Engineer: How does a small helical binder grip a site made mostly of loops, where prolines and tryptophans mingle with histidines, acids and exposed backbone? The target is a NodB homology domain-containing protein from Mycobacterium.

Target sequence: MRPKITLTFDNGPTPGVTDRVLDTLARRGVAAIFFVVGENVSSVAGRRLLERTVREGHRIGNHSFSHGRPLGELSAAETVREISSTQEILDEFGDPDRYFRPWGTEGALDRRCLNRAAIDHLLARKHTCVLWNSVPRDWADPHGWVDRALADTRDRRHTVVVLHDLPTGAMEQLPLFLDALDDAGLEVTTDLPDDCVPIFRGAIRAPVDHLTAEIG

Starting binder, 65 residues: DEFEELIRLFGQFSDDQRPIKRNLRRYFQRRLEEFEESPRPNEDALEQIIRRAIRQFRQIYHGIN

A model of the two together, with the target as the first chain:
């Protein structure tokens, strides 16, 4: 069995960066999942990039509207607005899984990621909550992240790596990473392993208490 | 105001993050140059450039911290 990797890109779309990521992915014939920030898709340029992303066969997901503070630090009303405002945009593309990805600090899976309001909203609105298992810190180490990401794949059957299509310089290394994945025999897929999907289409599939701020 | 917030965010990166700060500054400067070269510049376009820069700095800063 070939080990698998799912490429995910958070915090875009970013004009001048996401374009090049999409070009690189197309050149190698691979698909990925893009978790977008609603404010970034509210501009003409950002919307065109989102449309291109879907048109070129990639999956899309919700990464809140502002990405200002983790959901665990928000009120219930702020939480619903952050998720629903972005989802209103994404629903135009009709992805039935309605992916939502939370975030904490530096990729940590902790109680800052979600709160009770987020859980209730994700269940009620049939979202799929998508986590990760590889954080190579591309935003902090634009020249060294590829080695970290490759190392993460060696002990896993299915890696879900978090990358960022941000203007840090990190995405200049994406072609090198993809070549290395091919050399190592990994299958690039948009499939997600069960342990990265604690909520699927509004149904809890694994515990979320460790990710939730207001556990009473 | 938003421009002052952007200046403050530039000051928050450590020395070990200078290549990232330089890339962000270059990106922001390039977007401003494209705005200035536009045949029909408008205030909404400039505001969007500034807001995007602030969001991107915050996202990278929070991911670091």
């Amino acid at each position: 069995m070939r080990p698998k990797i799912t490429l995910t890109f958070d915090n875009g779309p970013t004009p001048g960066v996401t374009d090049r990521v999409l070009d690189t992915l197309a050149r190698r014939g691979v698909a990925a999942i893009f978790f977008v920030v609603g404010e970034n898709v509210s501009s003409v340029a950002g919307r065109r990039l989102l449309e291109r992303t879907v048109r070129e066969g990639h999956r899309i997901g919700n990464h809140s509207f502002s990405h200002g503070r983790p959901l665990g630090e928000l009120s219930a009303a702020e939480t619903v607005r952050e998720i629903s405002s972005t989802q209103e945009i994404l629903d135009e593309f009709g992805d039935p899984d309605r992916y939502f990805r939370p975030w904490g600090t530096e990729g940590a899976l902790d109680r800052r990621c979600l709160n009770r309001a987020a859980i209730d909203h994700l269940l009620a609105r049939k979202h799929t909550c998508v986590l990760w298992n590889s954080v190579p810190r591309d935003w902090a180490d634009p020249h060294g992240w590829v080695d970290r990401a490759l190392a993460d794949t060696r002990d896993r059957r299915h890696t879900v790596v978090v990358l960022h299509d941000l203007p840090t310089g990190a995405m200049e290394q994406l072609p090198l990473f993809l070549d290395a994945l091919d050399d190592a025999g990994l299958e690039v897929t948009t499939d997600l392993p069960d342990d990265c999907v604690p909520i699927f289409r509004g149904a809890i599939r694994a515990p979320v208490d460790h990710l939730t701020a207001e556990i009473g | 105001d938003e421009f002052e917030e952007l200046i403050r965010l530039f000051g928050q990166f450590s020395d070990d993050q200078r290549p990232i700060k330089r890339n962000l500054r270059r990106y922001f400067q390039r977007r401003l140059e494209e705005f200035e070269e536009s045949p029909r510049p408008n205030e909404d376009a400039l505001e969007q450039i500034i807001r995007r820069a602030i969001r991107q700095f915050r996202q990278i800063y929070h991911g670091i911290n």

Analyst: It has to cover nonpolar surface while giving partners to the polar groups it buries. All structures and binding outcomes here are computed, and none has been checked by experiment.

Engineer: The starting binder is our reference. In its second helix, Tyr27 rests on the target's Thr14 and Pro167 and hydrogen-bonds to the Pro15 backbone. Is Y27K predicted to bind more strongly?

Analyst: No, it appears to bind far more weakly, with no reliable pose. Lysine probably cannot replace the ring's flat packing surface.

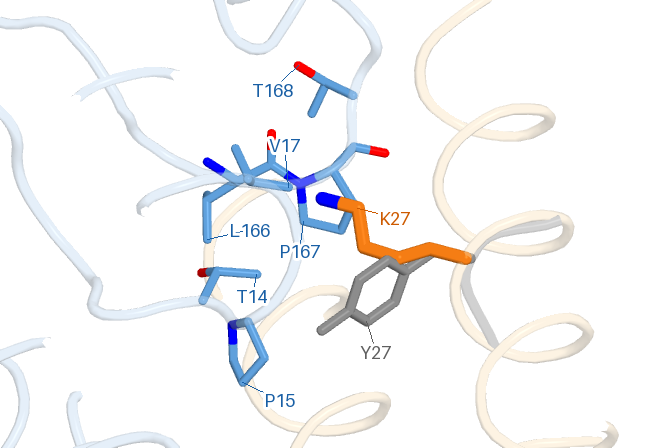
Y27K overlaid on the reference pose near Thr14, Pro15 and Pro167, with the old side chain gray, the new one orange and target residues blue. Here and below, any dashes link polar atoms that lie close in one sampled model; the discussion ignores those that don't recur across predictions.

Engineer: Does Y27R, at the same spot, show enhanced affinity?

Analyst: No, predicted affinity is greatly diminished and the pose is uncertain. A flat, hydrogen-bonding tip is apparently not enough to mimic tyrosine.

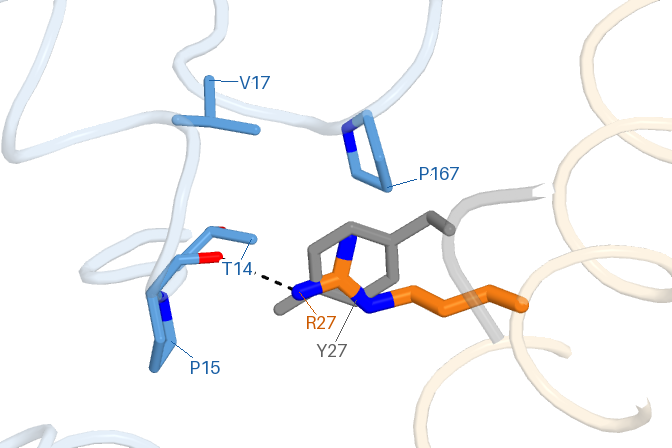
Y27R beside the target's Thr14, Pro15 and Pro167.

Engineer: Arg55, in the binder's third helix, forms a salt bridge with the target's Glu39 and a hydrogen bond with Asn40. Is R55K worth pursuing?

Analyst: Not for binding; it's predicted to be about unchanged, so the reference stays. Lysine keeps the salt bridge and bonds to the Ser66 backbone instead of Asn40, suggesting that either positive side chain serves.

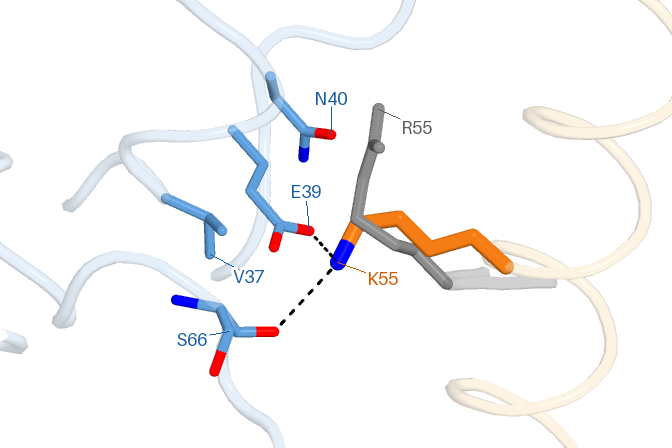
R55K with the target's Glu39, Asn40 and Ser66.

Engineer: Binder Ile20, in the second helix, lies against the target's Ala140 and Pro142. Is I20G likely to gain or lose affinity?

Analyst: Likely to lose it, and no dependable pose emerges. Glycine removes the nonpolar contact and may loosen the helix.

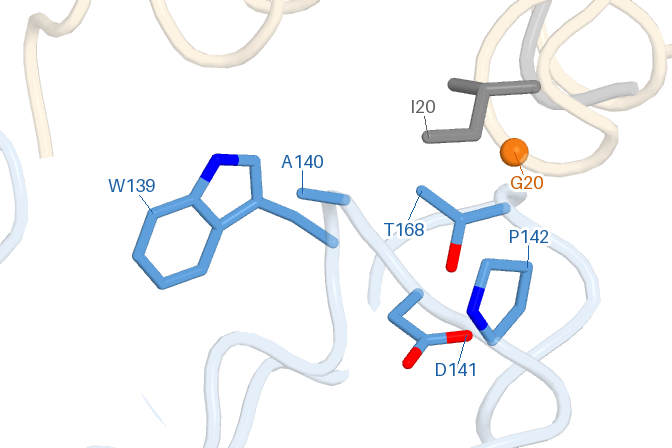
I20G near the target's Ala140 and Pro142.

Engineer: Asn23, a turn along, touches the target's Thr168 and hydrogen-bonds to its backbone. Should N23T bind more strongly?

Analyst: No, it appears comparable in the model. Threonine keeps the packing without the hydrogen bond, so that bond seems dispensable.

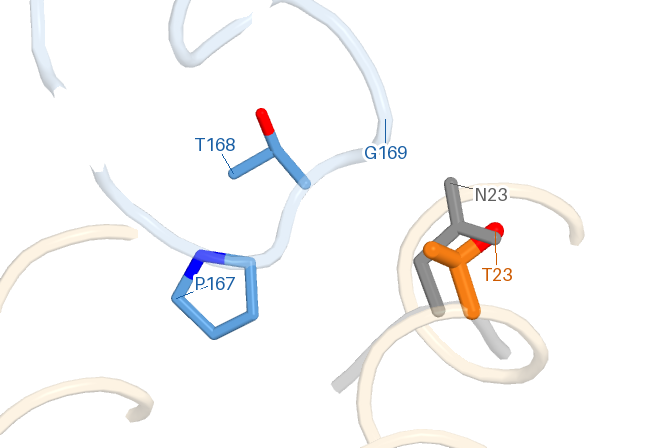
N23T next to the target's Thr168.

Engineer: Ile60, in the binder's third helix, contacts the target's Leu166 and Thr168. Does I60F enhance affinity?

Analyst: No, computed affinity is diminished, with no clear placement. The ring may be the wrong shape for this space.

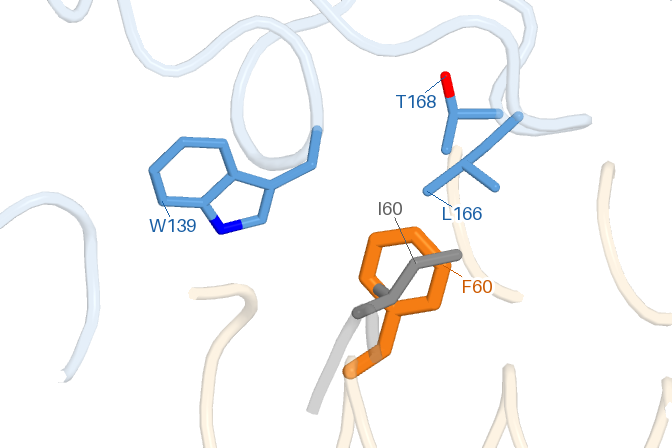
I60F among the target's Trp139, Leu166 and Thr168.

Engineer: Gln56, on that helix, leans on the target's Pro167. Is Q56G worth pursuing?

Analyst: No, it's predicted to bind worse and has no convincing pose. Lost packing or a floppier helix could be responsible.

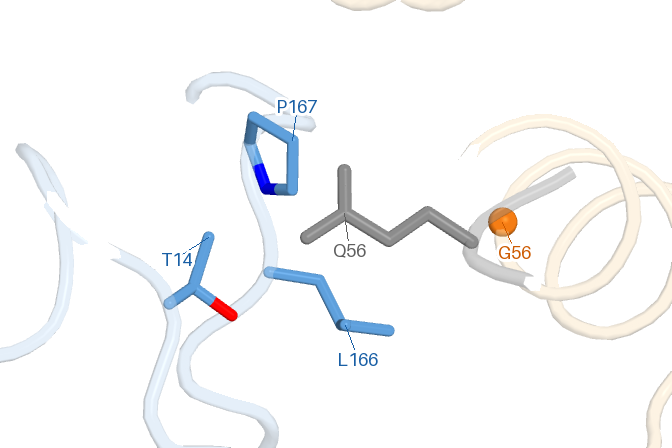
Q56G near the target's Leu166 and Pro167.

Engineer: Gly63, in the binder's tail, makes a backbone hydrogen bond to the target's Trp139. Would G63D gain or lose affinity?

Analyst: Likely lose, and its placement is uncertain. The tail may need glycine's flexibility, or the acid may be repelled by the target's nearby Glu106.

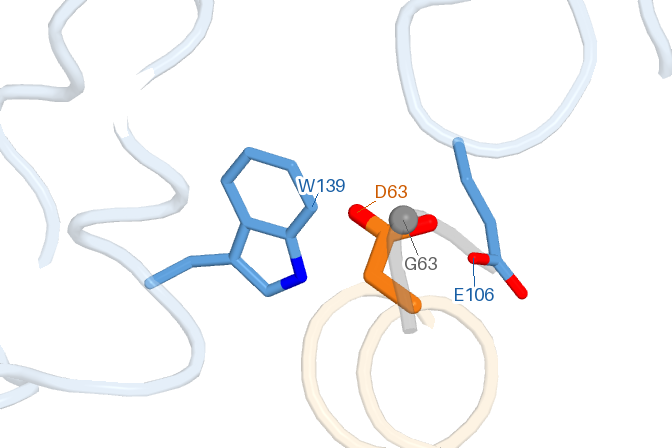
G63D with the target's Glu106 and Trp139.

Engineer: Back to binder Tyr27, against Thr14, Pro15 and Pro167. Is Y27E predicted to bind more strongly?

Analyst: No, it appears far weaker and lacks a trustworthy pose. Both charges fare badly, which points to the missing tyrosine as the cause.

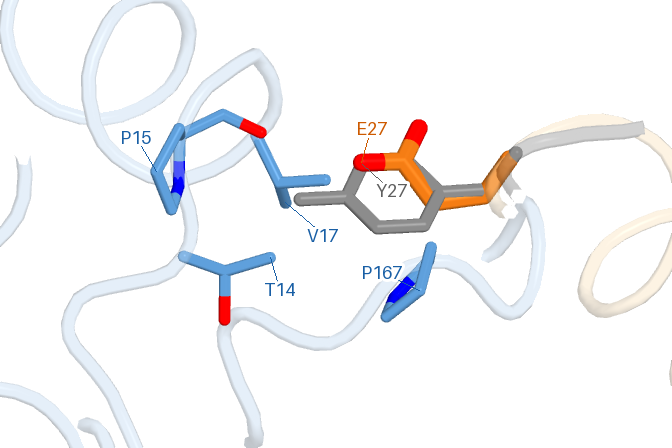
Y27E overlaid on the reference pose by the target's Thr14, Pro15 and Pro167.

Engineer: Does N23H, replacing the asparagine on the target's Thr168, enhance affinity?

Analyst: No, predicted affinity drops sharply, and the pose is unresolved. Since threonine is tolerated, the bulkier ring probably crowds this loop.

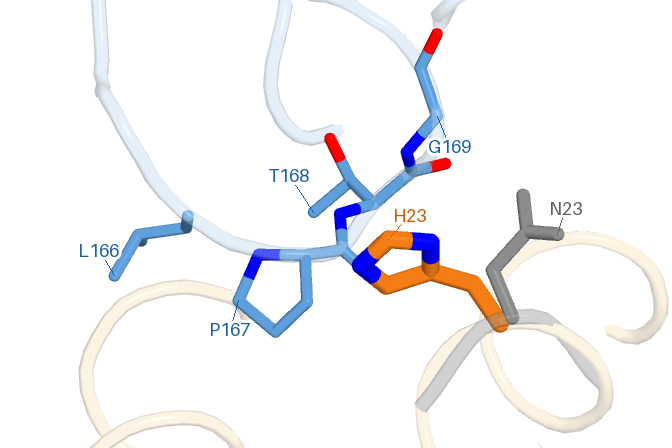
N23H overlaid on the reference pose near the target's Pro167, Thr168 and Gly169.

Engineer: Pro19, in the binder's second helix, has no consistent target contact. Is P19E worth pursuing?

Analyst: Yes, it's predicted to bind far better and becomes the reference. Glu19 packs against the target's His143 and hydrogen-bonds to it. Elsewhere, binder Gln59 gains a bond to His67, and Ile64 moves from Trp139 to His67 and Trp103. The acid plausibly adds an anchor, though removing proline may also help the helix.

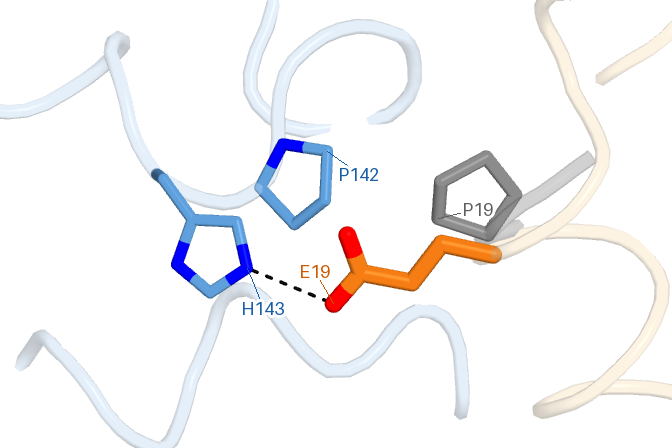
P19E beside the target's Pro142 and His143.

Engineer: In this reference, binder Ile60 sits on the target's Thr168. Is I60L likely to gain or lose affinity?

Analyst: Likely to lose a great deal. Leucine keeps Thr168 and reaches Trp139, but binder Gln59 loses its Asn11 packing and His67 bond, and Ile64 shifts. As with phenylalanine, isoleucine's particular shape seems to matter.

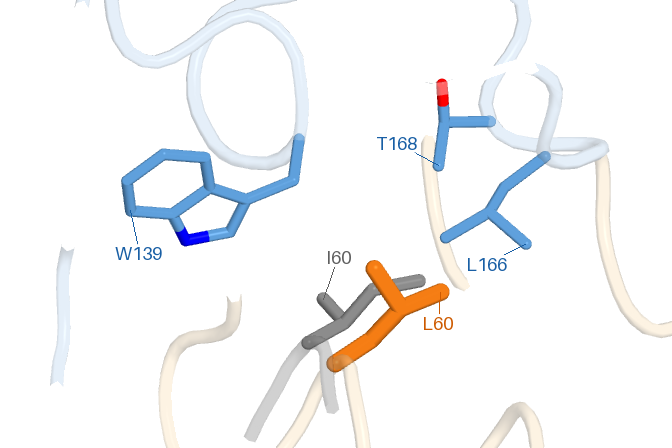
I60L with the target's Trp139, Leu166 and Thr168.

Engineer: Binder Ile20 now touches Ala140, Pro142 and Thr168. Should I20V bind more strongly?

Analyst: No, it appears weaker in the model. Valine no longer reaches Ala140. Together with the glycine mutant, that suggests this patch needs isoleucine's length.

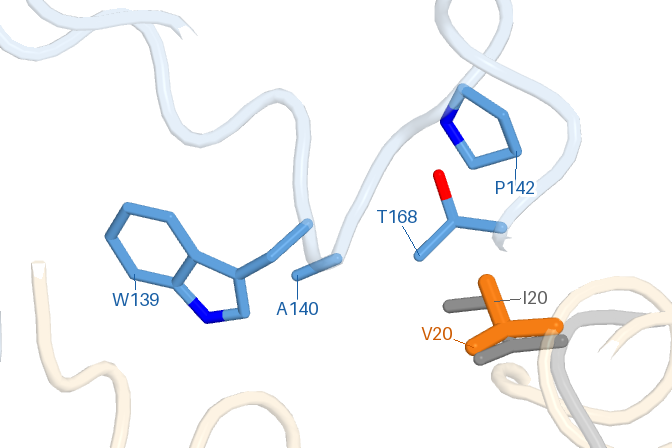
I20V near the target's Ala140, Pro142 and Thr168.

Engineer: Binder Arg55 packs against Val37 while bonding to Glu39 and Asn40. Does R55L enhance affinity?

Analyst: No, predicted affinity is diminished. Leucine only grazes those residues and Ser66. Unlike lysine it cannot pair with Glu39, which likely explains the difference.

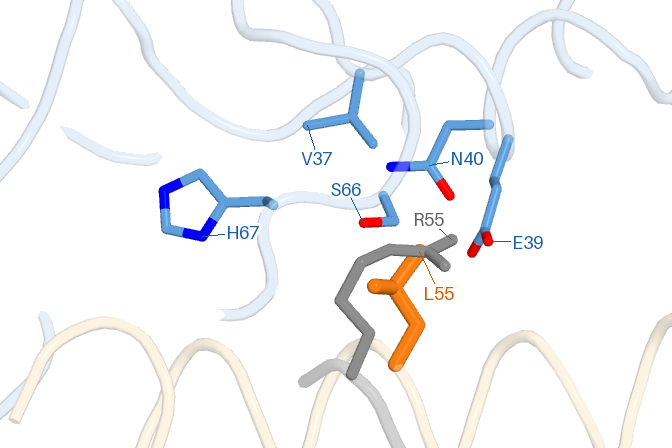
R55L among the target's Val37, Glu39, Asn40 and Ser66.

Engineer: Leu24, in the binder's second helix, covers the target's Pro167. Is L24V worth pursuing?

Analyst: No, it's expected to bind worse. Valine still touches Pro167 and adds a backbone bond there and contact with Thr168, so the contacts don't explain the loss. Its weaker helix preference might.

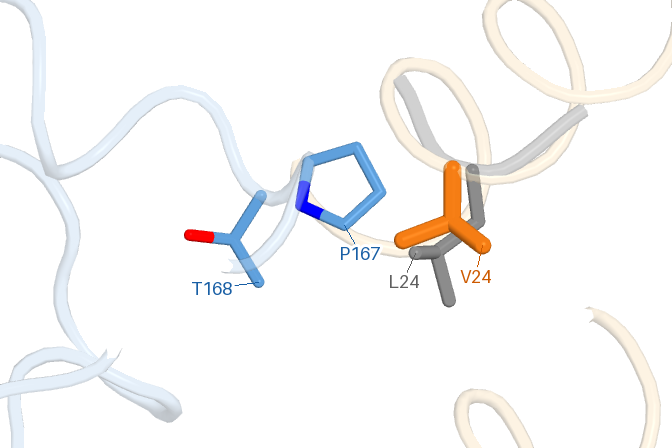
L24V against the target's Pro167 and Thr168.

Engineer: Binder Tyr27 rests on Thr14, Pro15 and Pro167, keeping its backbone partner. Would Y27I gain or lose affinity?

Analyst: Likely lose heavily, with no credible pose. Nonpolar character alone seems insufficient. The position probably needs the ring, its hydroxyl or both.

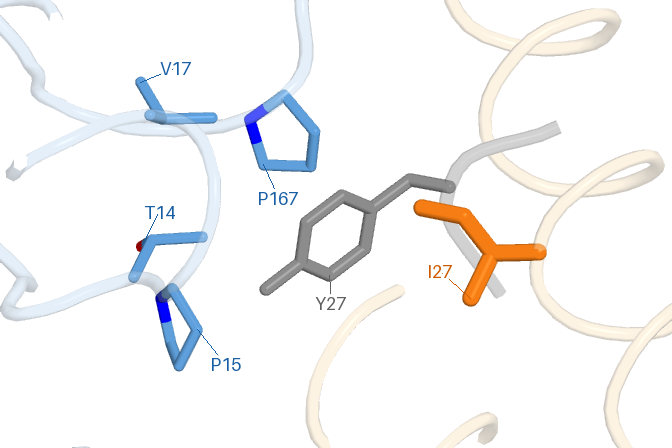
Y27I near the target's Thr14, Pro15 and Pro167.

Engineer: Gln59, in the binder's third helix, touches and hydrogen-bonds to the target's Asn11 and His67. Is Q59D predicted to bind more strongly?

Analyst: Yes, it appears far stronger and becomes the reference, keeping P19E. Asp59 retains only the His67 bond, but binder Arg58 now bonds to the His67 and Gly68 backbone, and Ile64's backbone bonds to Asn11. The shorter acid may suit the histidine while letting its neighbors settle closer.

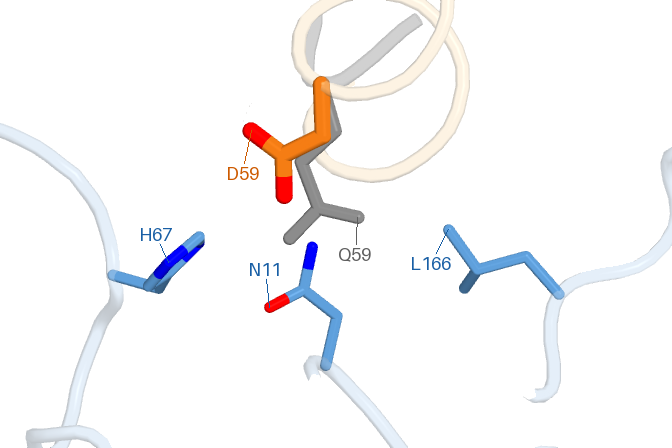
Q59D with the target's Asn11 and His67.

Engineer: Which design is best overall?

Analyst: P19E/Q59D, predicted to bind far better than the start, with a confidently modelled interface.

Its sequence: DEFEELIRLFGQFSDDQREIKRNLRRYFQRRLEEFEESPRPNEDALEQIIRRAIRQFRDIYHGIN

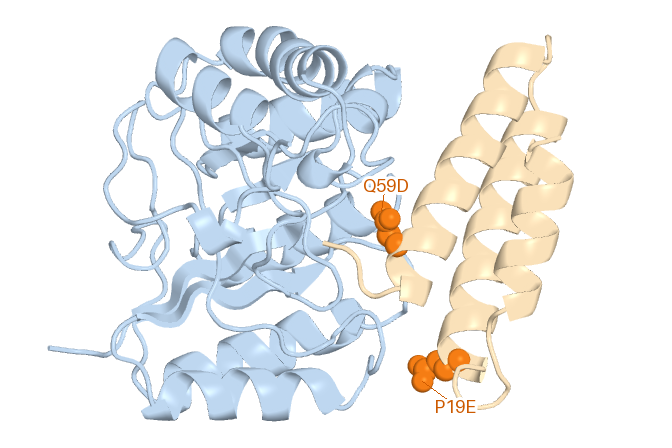
The final complex, with the target pale blue, the binder pale orange and the changed side chains as orange spheres.

Engineer: What does this target want from a binder?

Analyst: The predictions favor closely fitted packing around the target's Pro167 and Thr168, supplied by binder Leu24, Tyr27, Gln56 and Ile60, with Ile20 covering Ala140 and Pro142. Tyr27 looks especially hard to replace, and position 23 accepts a compact asparagine or threonine.

Around that patch, they favor acids facing target histidines, Glu19 at His143 and Asp59 at His67, and arginine or lysine at 55 for Glu39. Binder Arg52 and Arg58 bond to exposed target backbone. In the tail, Gly63 bonds to the Glu106 backbone, Ile64 rests on Trp103, and Asn65 nestles by Asp10, His63 and His164, although no mutant tests those arginines or the last two residues.

The predictions argue against glycine at 20 or 56, histidine at 23, aspartate at 63 and losing the charge at 55. Even conservative swaps at 20, 24 and 60 lower predicted affinity, so those positions appear to need the right shape as well as a nonpolar side chain.